The target is an XRE family transcriptional regulator from Gammaproteobacteria, possibly just one domain of it: MHPADIKAALEKANSNQLEIARLCKVSDSCVNHIIYGRSTSRRIADVIAAKTGLPLSQLWPGRYEKTPRQAA

The starting binder is a 122-residue nanobody (VHH): QVQLVETGGGLVQAGGSLRLSCAASGNTSGIDTMGWYRQAPGKQRELVAAINSRGSTNYADSVQGRFTISRDNAKNAVYLQMNSLTPEDTAVYFCNAKAIFVGRRITVENYWGQGTQVTVSS

The site centres on the target helix that carries D46, V47, A49, A50, K51 and T52, and on the G53, L54 and P55 loop that follows. Target K12, A13, N14 and L23 lie around it. Numbering is sequential along each chain, with no antibody scheme applied. All structures and outcomes here are computed predictions, not experimental measurements. Each trial is compared with the reference, meaning the best design so far.

## Trial 1: T33S

Binder T33, in CDR1, hydrogen bonds to the backbone of target A50 and rests against target G53. With serine, the modelled interface improves, and T33S enters the reference.

S33 keeps the hydrogen bond without the G53 contact, while binder Y37 moves from target A72 to P55. The hydroxyl seems to be the useful part, and dropping the methyl may ease a close fit.

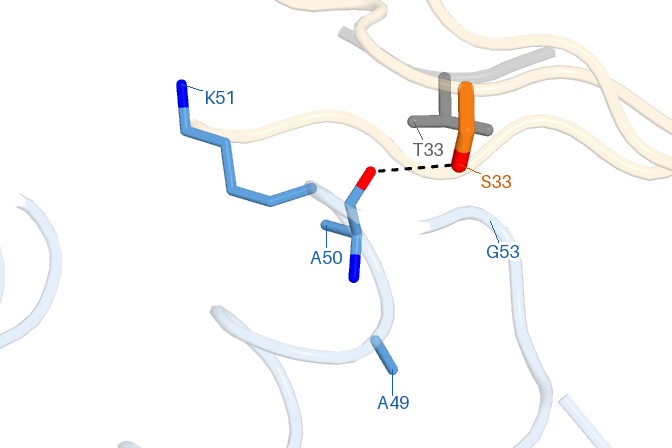
T33S beside target A50 and G53, with the old side chain gray, the new one orange and target residues blue. Only one of the repeated predictions is pictured each time, with dashes for its possible hydrogen bonds; a bond that most other predictions lack is treated as absent in the text.

## Trial 2: E109R

Binder E109, in CDR3, has no consistent target contact in the reference. Reversing its charge gives a poorer predicted binder.

R109 finds no lasting partner either, so the contacts don't explain the result. Repulsion is possible, since E109 pairs with target R69 in the starting model.

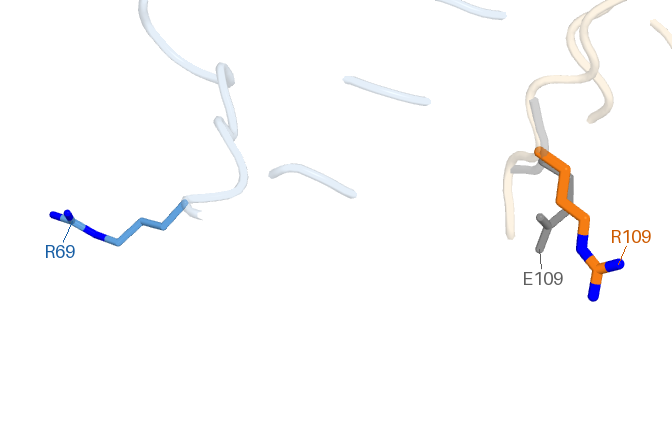
E109R shown with target R69.

## Trial 3: N58H

In CDR2, binder N58 hydrogen bonds to the backbone of target T52 and lies against L54. The histidine variant comes out behind in the prediction.

H58 still touches L54, but its hydrogen bond goes to target Q58. Trading a fixed backbone partner for a flexible side chain may be unfavorable, or the ring may fit less well.

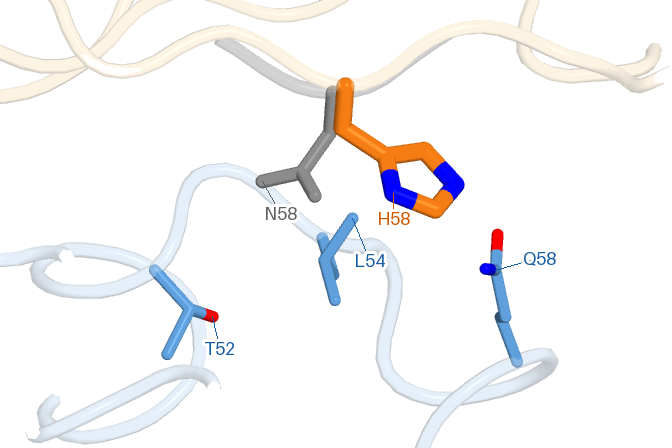
N58H with target T52, L54 and Q58.

## Trial 4: K98Q

Binder K98, in CDR3, leans on target A49 and A50. The modelled interface deteriorates with glutamine.

Q98 reaches only A50. Lysine's long hydrocarbon stem probably covers these alanines better, though the lost charge could also matter.

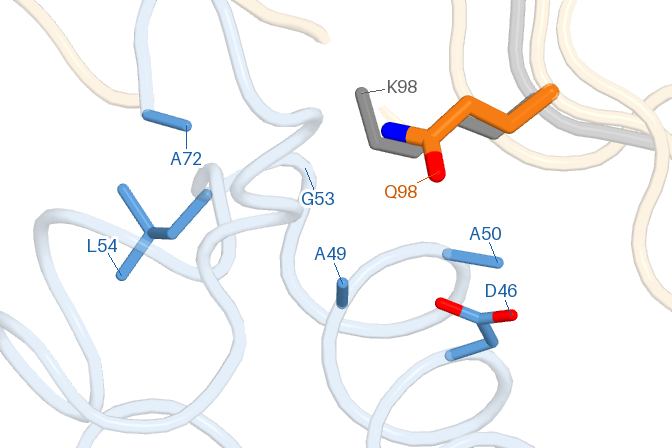
K98Q near target D46, A49 and A50.

## Trial 5: S33D

This edit replaces binder S33, which hydrogen bonds to the backbone of target A50. The result is a far poorer predicted binder.

No reliable binding pose emerges. A likely reason is that aspartate cannot donate a hydrogen bond to a backbone carbonyl as serine can, and its charge is costly to bury.

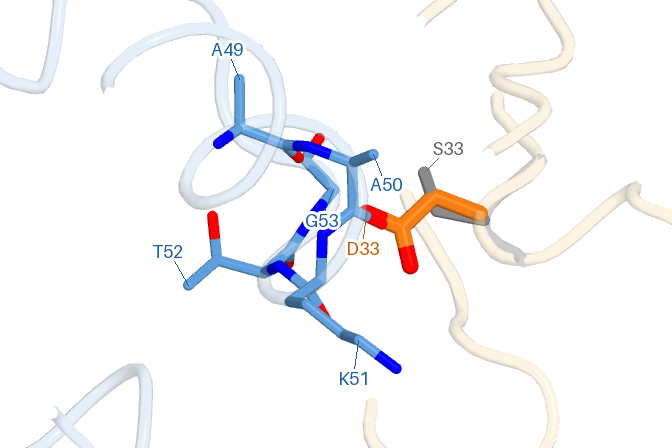
S33D laid onto the reference pose, near target A50, K51 and G53.

## Trial 6: K98A

Here binder K98, which contacts target A49 and A50, is cut back to a methyl group. The variant falls behind the reference in the prediction.

Like glutamine, alanine keeps A50 and loses A49. Both results suggest that lysine's reach is useful, but neither separates length from charge.

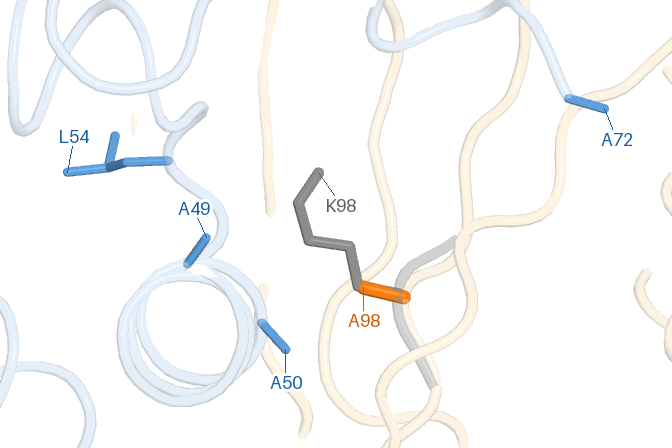
K98A with target A49 and A50.

## Trial 7: V108L

Binder V108, in CDR3, sits against D46 and V47 on the target helix. With leucine, the modelled interface deteriorates sharply.

The complex has no dependable pose, so there are no new contacts to read. Leucine is longer and branches farther out, which may be too much for a snug spot.

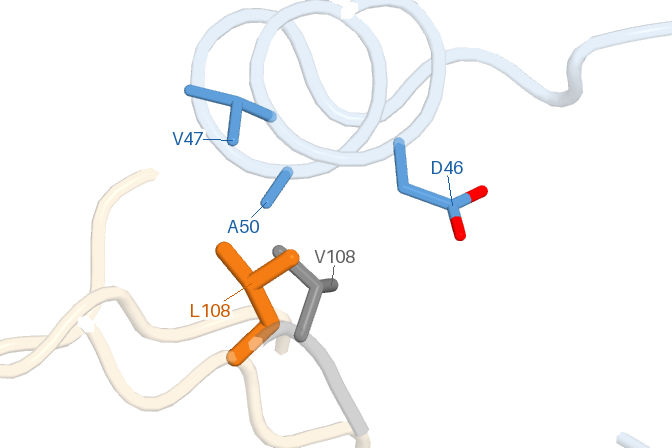
V108L beside target D46, V47 and A50.

## Trial 8: R54K

Binder R54, in CDR2, touches target N14 and lies near the like charge of target K51. Lysine makes a better predicted binder, so the reference becomes T33S/R54K.

K54 keeps the N14 contact, adds a hydrogen bond to that residue's backbone, and no longer sits close to K51. As the charge is unchanged, the gain probably comes from better placement of the smaller cationic group.

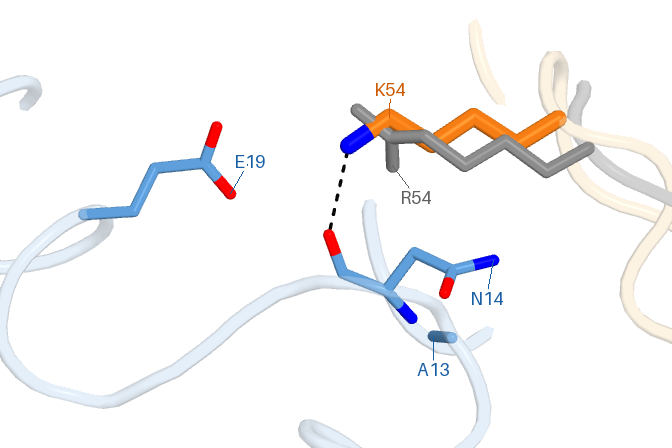
R54K with target A13, N14 and E19.

## Trial 9: A50V

The binder's own A50, in CDR2, rests on target G53. Valine comes out far behind in the prediction.

V50 still touches G53, but other contacts disappear: binder L47 with target P55, binder N58 with the target T52 backbone, and binder I106 with target C24. The added methyls plausibly wedge the surfaces apart.

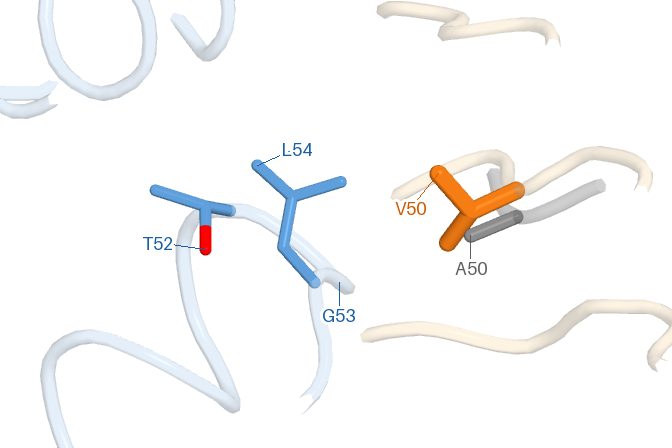
Binder A50V facing target T52, G53 and L54.

## Trial 10: N58H

The histidine edit is now made on the reference containing K54, where binder N58 still bonds to the target T52 backbone and touches L54. Once more the modelled interface deteriorates.

H58 contacts target L54 and Q58 and hydrogen bonds to Q58, while binder W112 loses target A72. The same exchange of partners in both backgrounds suggests that Q58 does not compensate for what histidine disturbs.

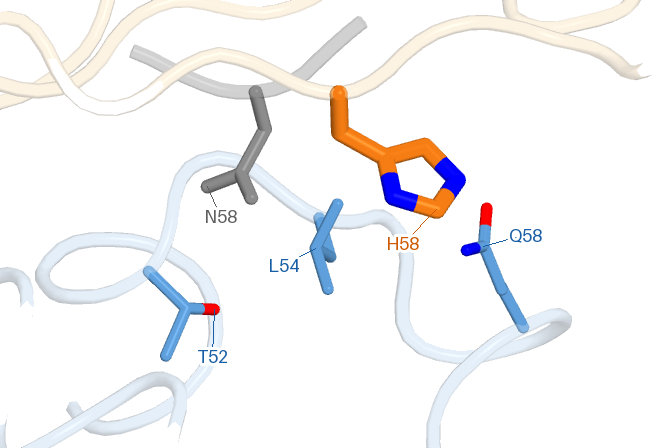
N58H among target T52, L54 and Q58.

## Trial 11: S56G

Binder S56, in CDR2, forms a hydrogen bond with the backbone of target K12. Removing its side chain yields a poorer predicted binder.

G56 only grazes target K12, A13 and N14. Binder K54 loses its bond to the N14 backbone, and contacts shift elsewhere, with binder L47 moving from target P55 to L54. Glycine probably costs both a direct contact and some loop rigidity.

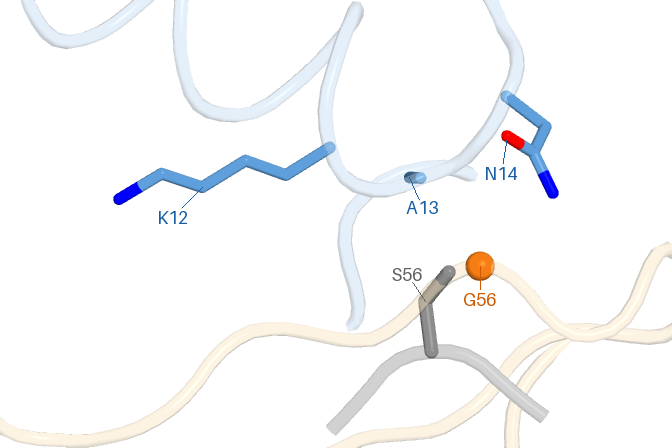
S56G next to target K12, A13 and N14.

## Trial 12: N52F

Binder N52, also in CDR2, bridges the backbones of target A13 and K51 with hydrogen bonds. Phenylalanine puts the design far behind in the prediction.

The variant has no convincing pose. A large ring with no hydrogen bonding groups is presumably a poor match for a narrow, polar space between backbone segments.

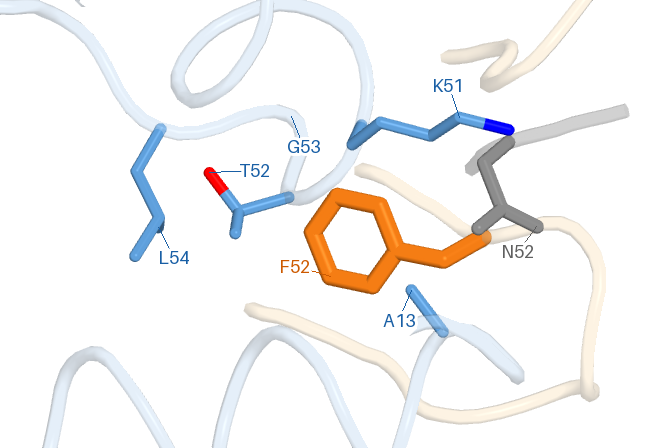
N52F with target A13, K51 and T52.

## Trial 13: D32Q

In CDR1, binder D32 forms a salt bridge with target K51. The glutamine variant comes out ahead in the prediction, making the reference D32Q/T33S/R54K.

Q32 hydrogen bonds to K51 and lies against both K51 and target A50. CDR2 adjusts too: N52 trades its earlier hydrogen bonds for one to the target K12 backbone, and K54 loses its bond to target N14. An exposed salt bridge is often worth little, so a longer neutral side chain that also packs may offer more.

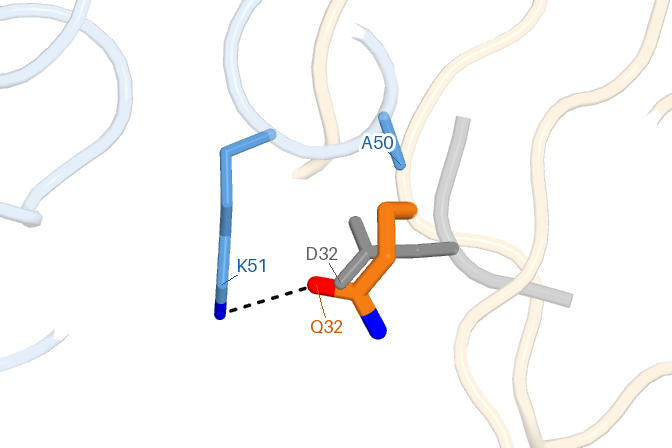
D32Q beside target A50 and K51.

## Trial 14: S33I

Binder S33, still bonded to the target A50 backbone, is swapped for a branched hydrophobic residue. The modelled interface deteriorates badly.

I33 touches target A50 and G53 but cannot make that hydrogen bond. Binder Q32 stops packing on target K51, and binder Y37 loses target P55, although CDR2 regains some backbone bonds. Taken with threonine and aspartate, this suggests a position that needs a small hydrogen bond donor.

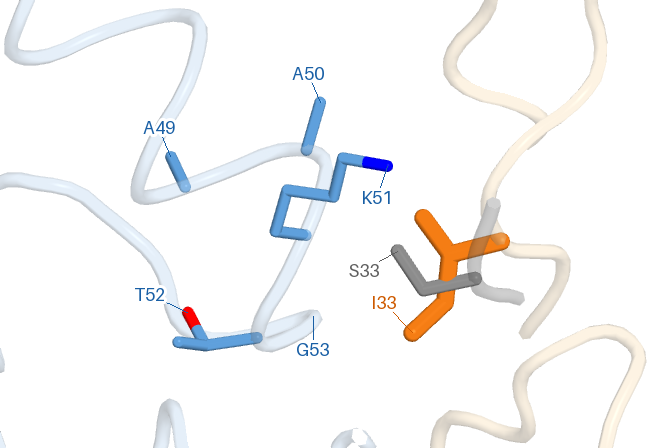
S33I near target A50, K51 and G53.

## Trial 15: I106V

Binder I106, in CDR3, contacts target L23. Shortening it to valine leaves the prediction about level, and the reference keeps isoleucine.

V106 touches target L23, C24 and V47. Either branched side chain seems to suit this hydrophobic patch, and the additional contacts bring no clear benefit.

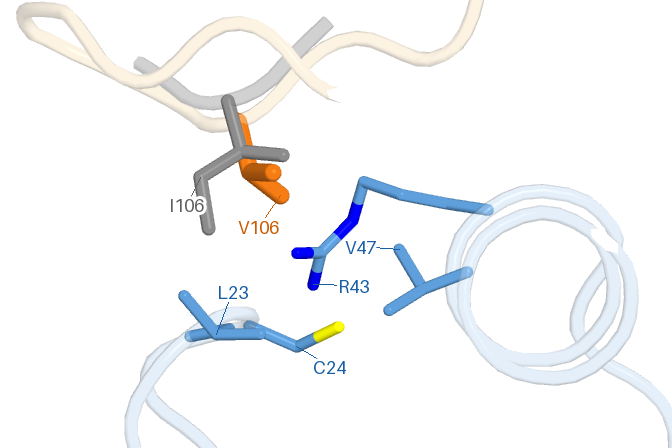
I106V with target L23, C24 and V47.

## Trial 16: N58D

In the current reference, binder N58 touches target L54 but no longer bonds to T52. Aspartate is an about equally good predicted binder and is not carried forward.

D58 makes the same L54 contact. It is close to asparagine in size and shape, which may be why it is tolerated here while the bulkier histidine fares worse in earlier references.

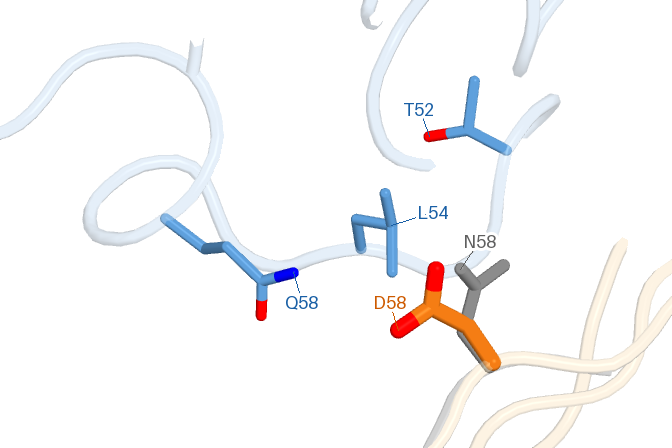
N58D beside target T52, L54 and Q58.

## Trial 17: I100G

Binder I100, in CDR3, covers target A50 and K51. With glycine, the design is a much poorer predicted binder.

G100 holds no steady contact with the target. Binder Q32 also loses its packing on K51, and binder N52 reverts to its earlier backbone partners. Isoleucine probably supplies important hydrophobic burial, and glycine may loosen CDR3 as well.

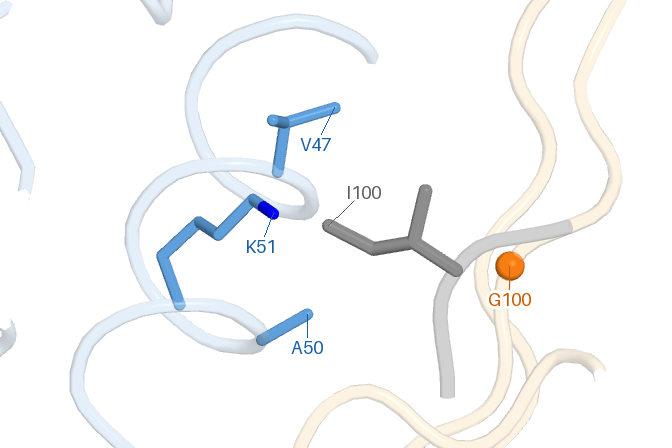
I100G with target V47, A50 and K51.

## Trial 18: A50R

This edit puts a long, charged side chain in place of binder A50, which lies on target G53. It comes out well behind in the prediction, by a large margin.

No trustworthy pose is found. Since even valine appears to disturb this spot, lack of room is the simplest explanation, perhaps worsened by burying a charge.

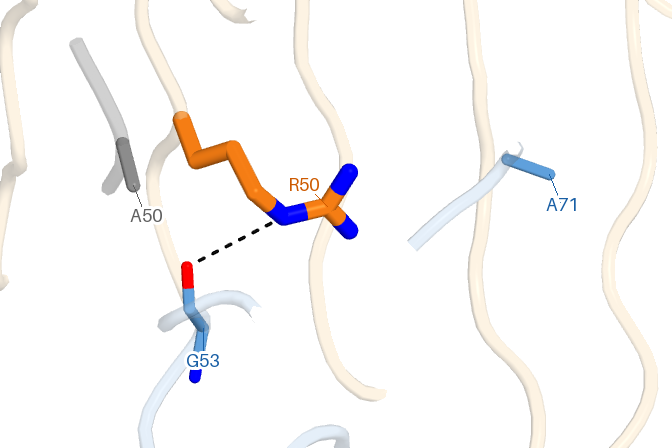
Binder A50R with target G53 and A71.

## The best design and what the target favors

The best design carries D32Q/T33S/R54K and is a far better predicted binder than the start, with a confidently modelled interface: QVQLVETGGGLVQAGGSLRLSCAASGNTSGIQSMGWYRQAPGKQRELVAAINSKGSTNYADSVQGRFTISRDNAKNAVYLQMNSLTPEDTAVYFCNAKAIFVGRRITVENYWGQGTQVTVSS

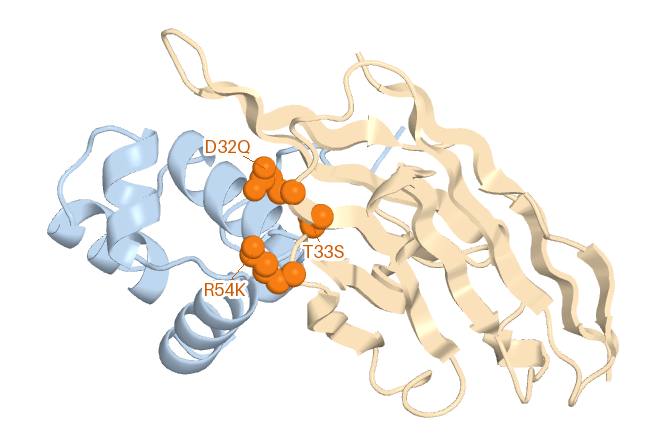
The final complex, with the target pale blue, the binder pale orange and the side chains that differ from the start as orange spheres.

The predictions favor a close fit around target A50, K51 and G53. That means a small hydroxyl at binder 33 for the target backbone, alanine at binder 50 opposite G53, and glutamine at binder 32 to both pack and hydrogen bond with K51.

Along the target helix, they favor nonpolar coverage from binder I100, V108 and the stem of K98. Binder 106 accepts isoleucine or valine against target L23. Near target K12 to N14, the preferred binder residues are the compact, polar N52 and S56, with lysine at 54. Binder 58 takes asparagine or aspartate against target L54, while framework Y37 and L47 contact target P55 but are untested.

The largest predicted losses come from extra bulk at binder 50, 52 or 108, aspartate or isoleucine at 33, and glycine at 100. Also disfavored are shorter neutral residues at binder 98, glycine at 56, histidine at 58 and arginine at 109.